Designing a minibinder against a Bacteroidota PPM-type phosphatase domain

The surface covered by the binder was largely helical: a stretch of methionines and other hydrophobic side chains, flanked by arginines, lysines and acidic residues. It belongs to a PPM-type phosphatase domain-containing protein from Bacteroidota, and the 68-residue binder laid two helices across it.

Target sequence: MVKTNTSISQLTPEDTEIQRQKNRIAESLQYARIIQKAVLPTQEQIEKVFPNHFVLLLPKDILSGDFYWIQKKGNQICFAVADCTGHGVPGAMMSVMGISFLNELVARSCDFKANRLLNQLREKVMKSLGQTGAGDISEDGMDIALCIIDQDTETLQYSGAYNPLYLIRNGELKIYSPDHMPVGVHIMEEKSFANHEIKLEEGDLIYLFSDGYPDQLGGSKNKKFMYNNFRNLLLNISNLPMDNQQELLKSTLYEWMGTNKQIDDILVMGVKYSRTNNA

Starting binder: SERREEADRLFRRLEALFDALYDNVIASAALARLPEVTAEEEDFEPYTEIMGRLYREITATLAEIEAQ

The two are predicted to dock like this:
Amino acid sequence: MVKTNTSISQLTPEDTEIQRQKNRIAESLQYARIIQKAVLPTQEQIEKVFPNHFVLLLPKDILSGDFYWIQKKGNQICFAVADCTGHGVPGAMMSVMGISFLNELVARSCDFKANRLLNQLREKVMKSLGQTGAGDISEDGMDIALCIIDQDTETLQYSGAYNPLYLIRNGELKIYSPDHMPVGVHIMEEKSFANHEIKLEEGDLIYLFSDGYPDQLGGSKNKKFMYNNFRNLLLNISNLPMDNQQELLKSTLYEWMGTNKQIDDILVMGVKYSRTNNA
Amino acid sequence: SERREEADRLFRRLEALFDALYDNVIASAALARLPEVTAEEEDFEPYTEIMGRLYREITATLAEIEAQ
């Protein structure tokens, strides 16, 4: 056989059946995407709470295992970025579960602590999945950075499961480290997530992200972008309007990636803190 | 053939599971959005239980589809 010349008129019955199955998988993924989009915050919802923000979400495939979330109750603004285990439908399912549980937990909360929300989220995820702790082989769950802004006291609380908080103030990057345990099964012992409290100042930049951006392969040597380059990039663009920051993050990523495939979901959320007029 | 019939059954099951997921998500979200309602954990527990079951059934159904 010197050459294969494949056209629709020359497809075998087996090739036709494979294509039909692929089409049905694609239709199922589109349905899952509709469900996922129904739980994600709309741009309008985010703009009402954070007028100066961006969200760069680039799923690896049709569906993302990464999610962002925001809920406001009274003067408490709760928001998060998470990296769920798995890709495609399993990751999307975990994201839907996470968002639904976070919505419930905020609705039930009276005393807002970021670490308490993460502890409760971990409990709900484990209960829902039937995870029993040590010896459980299921690794389903998420890495997450969760924040609460109290508008009255102008304080930011942060708690993290593997995902850090980056804060840029006066051109200087501050990193708040997460706990090295996930939301989900904990193979050692269940420990409370730590709570960090930060007094906010006008113009503070808050960045939450999944590992997809720093882990993306690219450049002349086909290497990871790396966290050091990611931190420098955020610093270099930090004085720009948030829309411009989003555009530069996206264009820098595509230039870095070149002809390489995207290897993971990419999510970067940026918020510029402004004192709001609470009239 | 048998392979096509099995695939059809699995995809119909998957679609029914997604329908149930959508309904559960919308109902839970509506409960969570009620202003000034002090909802209890037991008010959400039915939705939490359904969510966990749907997660397991959807992932199992997808695994069966991939095994074909």

Every complex here was modelled, and every binding outcome is a prediction rather than a measurement. Each round made several substitutions in the parent, the best design up to that point.

Round 1. Against the starting design, Phe18 to Val, Thr48 to Tyr and Met51 to Phe sharply lowered predicted affinity. Phe18 had lain against target Tyr31, Ile35 and their neighbours, Thr48 had hydrogen-bonded to target Lys124, and Met51 had met target Met97. Shrinking one side chain while enlarging two may have spoiled the fit, but no reliable pose emerged to show it.

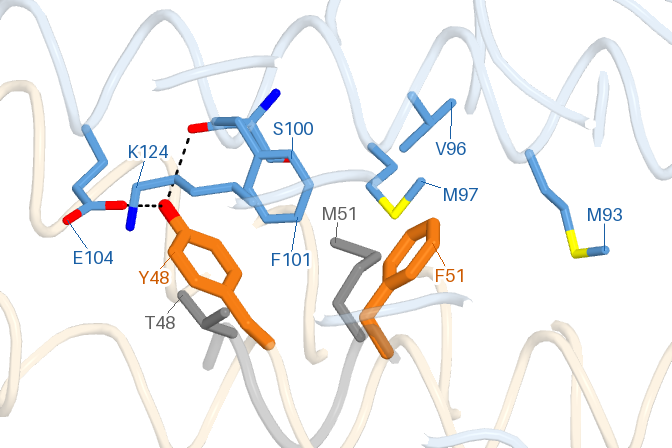
Thr48 to Tyr and Met51 to Phe near target Met97, Phe101 and Lys124, with old side chains gray, new ones orange and target residues blue. Only one of the repeated predictions is pictured each time, with dashes for its possible hydrogen bonds; the text follows the consensus of the predictions, so the two can differ.

Round 2. My reading of the prediction was that Asp8 to Tyr, Arg12 to Lys and Ile65 to Lys greatly weakened binding. Tyrosine could not replace Asp8's salt bridge to target Arg24, while the other two positions had only grazed the target. The variant's placement was too uncertain to confirm a cause.

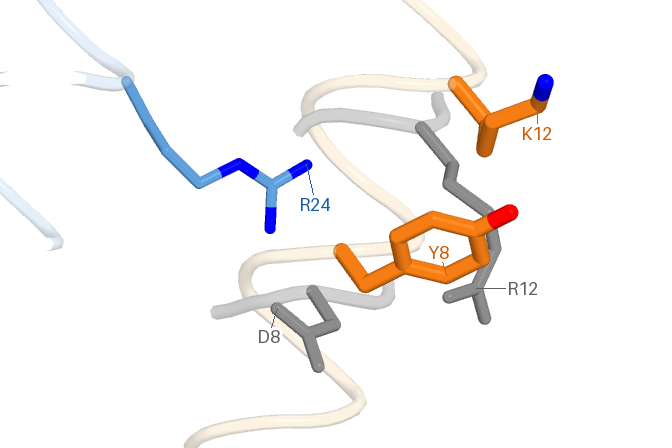
Asp8 to Tyr and Arg12 to Lys beside target Arg24, overlaid on the parent's pose.

Round 3. Ala39 to Leu, Glu41 to Tyr and Tyr55 to Ser were predicted to be strongly unfavorable for binding. Tyr55 had nestled among target Met93, Met94, Met97 and Leu129 while hydrogen-bonding to Asp140. Serine reached only Met97, probably leaving a hollow. Position 41 also lost its salt bridge to target Arg108.

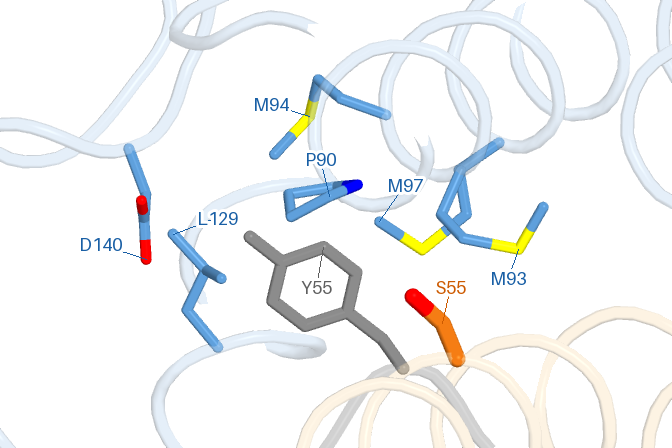
Tyr55 to Ser among target Met93, Met94, Met97, Leu129 and Asp140.

Round 4. Within the binder, Phe11 to Leu, Glu15 to Asp and Phe18 to Met increased predicted affinity. Leu11 kept contact with target Arg24 and Ile25, and the shorter Asp15 gained a hydrogen bond to target Ser28. Flexible Met18 held target Tyr31 and Ala32, trading Ser28, Ile35 and Val89 for Met93. No substitution could be credited alone, and all three went into the new parent.

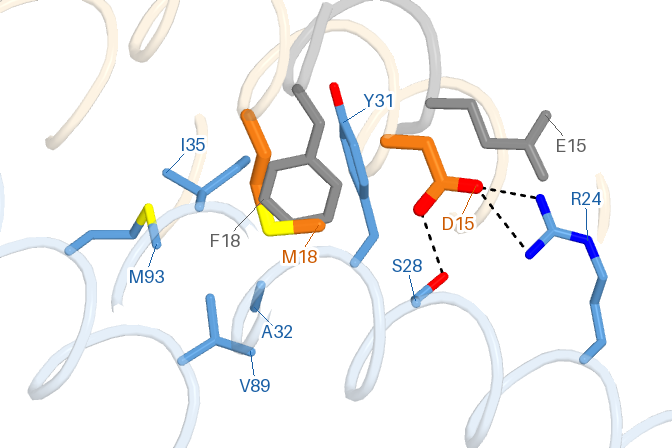
Phe18 to Met and Glu15 to Asp near target Ser28, Tyr31, Ala32 and Met93.

Round 5. As I saw the model, Met18 to Leu, Ala32 to Ser and Glu40 to Tyr were a loss for binding. Branched Leu18 touched target Ser28 and Ile35 but missed Met93, perhaps lacking methionine's reach. Ser32 picked up target Asn103, while binder Tyr22 slipped off target Ala38 and Val39.

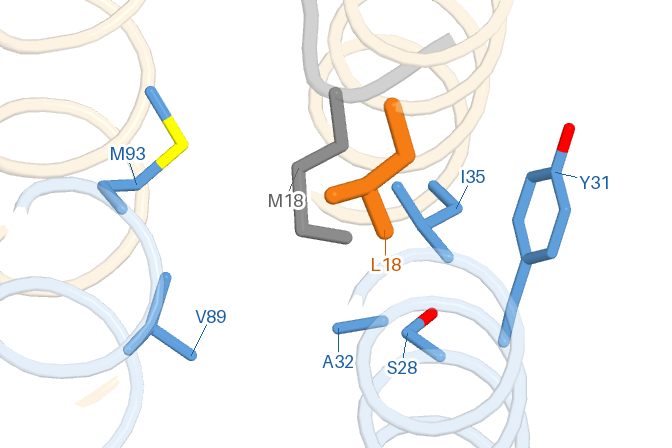
Met18 to Leu near target Ser28, Tyr31, Ile35 and Met93.

Round 6. Relative to the parent, Ala39 to Gly, Glu41 to Gln and Tyr55 to Met lowered computed affinity steeply. Met55 retained only target Met93 and could not reproduce the hydrogen bond to Asp140, suggesting that hydrophobicity alone was insufficient there. Positions 39 and 41 met target Arg108 much as before.

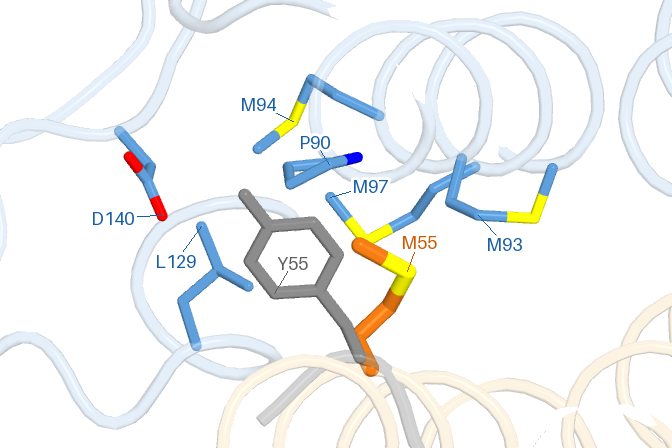
Tyr55 to Met among target Pro90, Met93, Met97 and Asp140.

Round 7. My take on the prediction was that Leu21 to Val, Ala39 to Glu and Arg56 to Ile weakened binding. The shorter Val21 kept target Met93 but lost Val96. Ile56 leaned on target Leu129, but its hydrocarbon side chain could not replace arginine's hydrogen bond to the backbone of target Ser128.

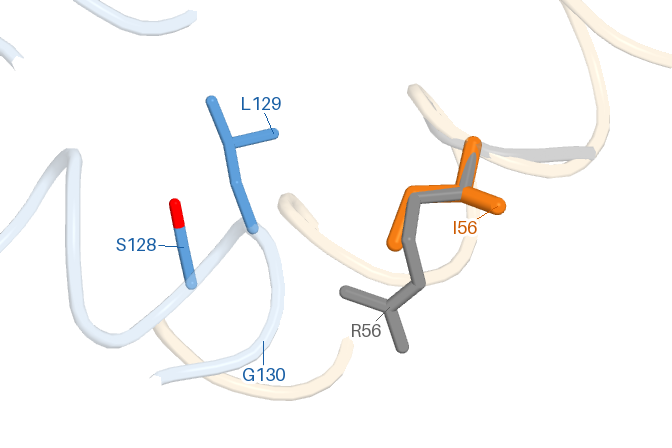
Arg56 to Ile beside target Ser128, Leu129 and Gly130.

Round 8. Arg12 to Gly, Tyr22 to Gln and Arg53 to Lys were computed to be highly unfavorable. Tyr22 had covered target Ile35, Ala38 and Val39. Glutamine kept Ile35 and hydrogen-bonded to target Tyr31, but left the rest of that greasy patch. Gly12 may also have destabilized the binder's first helix.

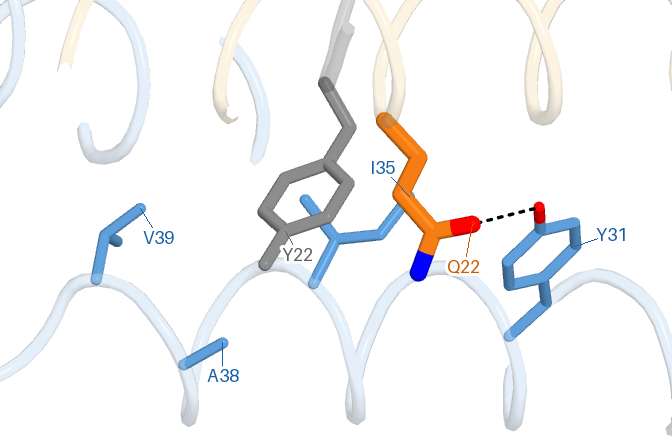
Tyr22 to Gln near target Tyr31, Ile35, Ala38 and Val39.

Round 9. Changing binder Ala32 to Ser, Phe44 to His and Tyr55 to Gln decreased predicted affinity considerably. Phe44 had rested on target Glu104 and Arg108, and Tyr55 in the methionine-lined pocket. Both replacements offered less hydrophobic surface, a plausible cost, though the model settled on no convincing pose.

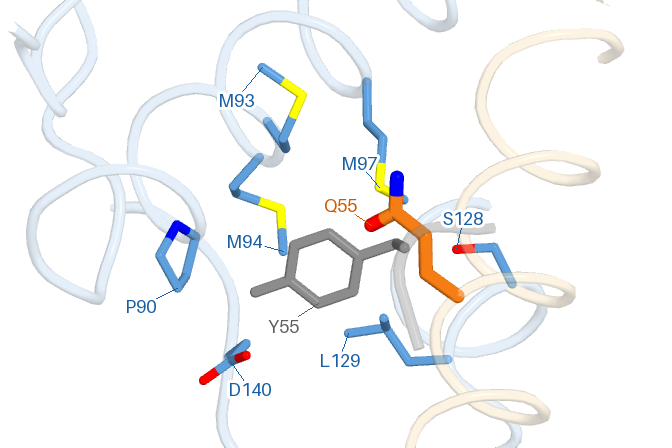
Tyr55 to Gln near target Met93, Met97 and Asp140, overlaid on the parent's pose.

Round 10. To my eye, Leu14 to Tyr, Val25 to Ser and Tyr55 to Arg were a heavy predicted loss. Leu14 had skimmed target Ser28, and Val25 had touched target Ser100. Arg55 might have paired with target Asp140, but would have brought charge into largely nonpolar surroundings. Without a dependable pose, that remained conjecture.

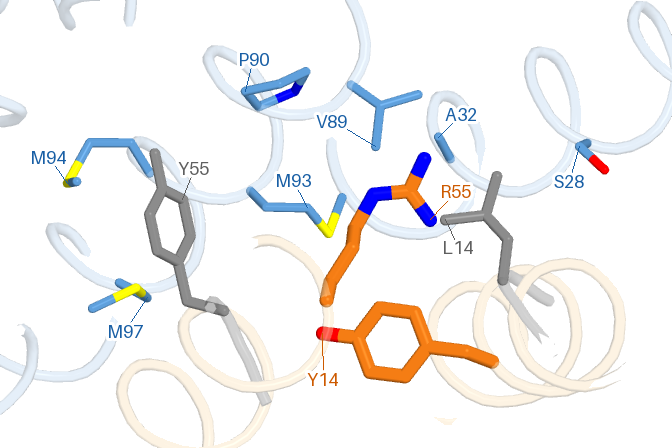
Tyr55 to Arg and Leu14 to Tyr near target Ser28, Met93 and Met97, overlaid on the parent's pose.

Round 11. With the parent as baseline, Arg4 to Asn, Arg12 to Tyr and Glu41 to Tyr markedly lowered modelled affinity. Asn4 still touched target Glu17 but lost the salt bridge. Tyr12 hardly reached the target, and Tyr41 stayed against target Arg108. These modest shifts did not readily explain so large a drop.

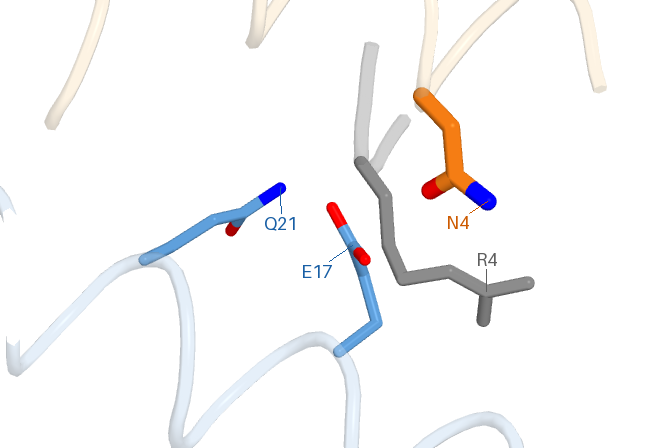
Arg4 to Asn beside target Glu17 and Gln21.

Round 12. I took the model to mean that Met18 to Trp, Ala39 to Ser and Phe44 to Gln weakened binding severely. Trp18 gained target Ile35 and Ala92 but left Tyr31, while Gln44 kept phenylalanine's partners. Binder Tyr55 and Leu62 both came off target Pro90, so the bulky indole may have shifted the helices.

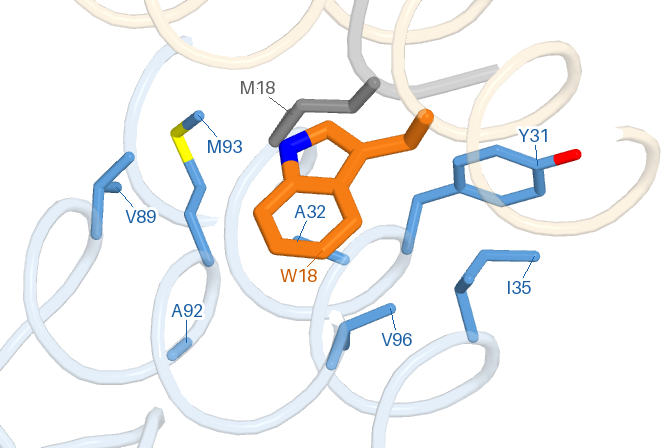
Met18 to Trp among target Tyr31, Ile35, Ala92 and Met93.

Round 13. Asp8 to Glu, Asp15 to His and Gly52 to His were very unfavorable for predicted binding. Position 8 lost the salt bridge it made to target Arg20 in this parent, although His15 kept the hydrogen bond to target Ser28. His52 pressed against target Ser128, possibly crowding the second helix, where Glu45 lost target Lys127 and Thr48 lost target Phe101.

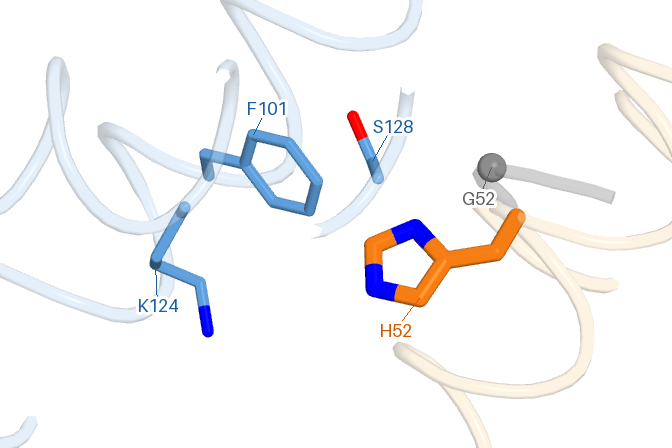
Gly52 to His near target Phe101, Lys124 and Ser128.

Round 14. In the binder, Asp15 to Glu, Val25 to Thr and Phe44 to Trp decreased expected affinity. Glu15 swapped the hydrogen bond to target Ser28 for a salt bridge to Arg24. Thr25 moved to target Ile35 and Val96, and Trp44 spread onto target Asn103 and Ala107. The new contacts apparently did not repay the rearrangement, which also pulled binder Asp19 from target Tyr31.

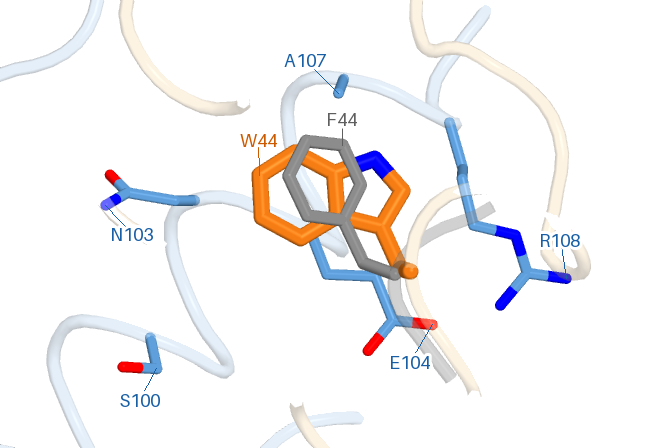
Phe44 to Trp near target Asn103, Glu104, Ala107 and Arg108, with the parent overlaid on the new pose.

Round 15. The way I saw it, Arg4 to Glu, Glu49 to Arg and Thr59 to Val were a predicted gain for binding. Glu4 formed a salt bridge with target Arg20, despite sitting near the like-charged Glu17. Val59, with a methyl in place of threonine's hydroxyl, settled against target Pro90, while Arg49 only brushed target Ser128. Binder Arg56 added a hydrogen bond to the backbone of target Leu129. All three substitutions were carried forward.

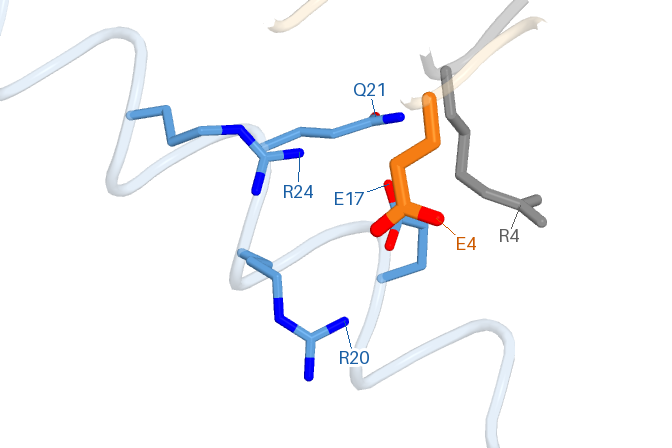
Arg4 to Glu near target Glu17, Arg20 and Arg24.

Round 16. Compared with that parent, Glu4 to Asp, Asp8 to Thr and Ala32 to Leu kept predicted affinity near baseline. The salt bridges to target Arg20 and Arg24 disappeared, while Leu32 gained packing against target Glu104 and Ala107. Either the effects cancelled or those ion pairs mattered little. The parent stayed.

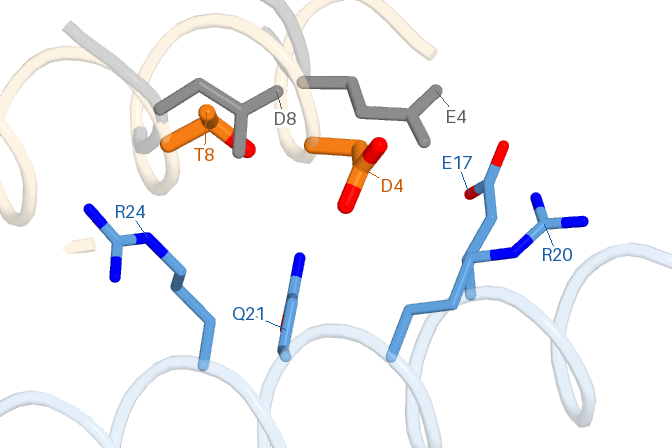
Glu4 to Asp and Asp8 to Thr near target Glu17, Arg20 and Arg24.

The best design came from round 15 and was predicted to bind far better than the start. It carried Glu4, Leu11, Asp15, Met18, Arg49 and Val59.

Final binder: SEREEEADRLLRRLDALMDALYDNVIASAALARLPEVTAEEEDFEPYTRIMGRLYREIVATLAEIEAQ

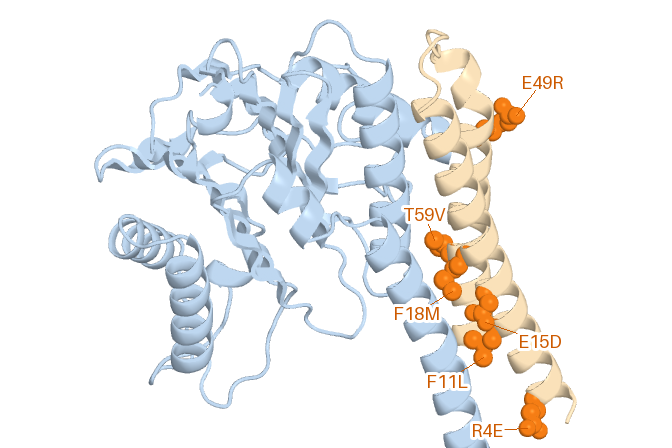
The final complex, with the target pale blue, the binder pale orange and side chains changed from the start as orange spheres.

Since substitutions always came in groups, what this target wants has to be inferred. Above all, the predictions favored binder Tyr55, with its ring among the target's methionines and its hydroxyl available to Asp140. Every variant replacing it fared far worse. Around it, they favored hydrophobic side chains that fitted closely: Leu11 on target Ile25, flexible Met18 and Leu21 on Met93, Tyr22 across Ile35 to Val39, Phe44 on Glu104 and Arg108, and Val59 on Pro90.

At the rim, they favored a short hydrogen-bonding Asp15 facing target Ser28, Glu45 paired with Lys127, and Arg56 reaching the backbone of Ser128 and Leu129. Acids at binder positions 4 and 8 suited the target's arginines but appeared negotiable. The predictions argued against trimming positions 21, 22 or 55, and against extra bulk at 18, 44 or 52, even when it brought new contacts.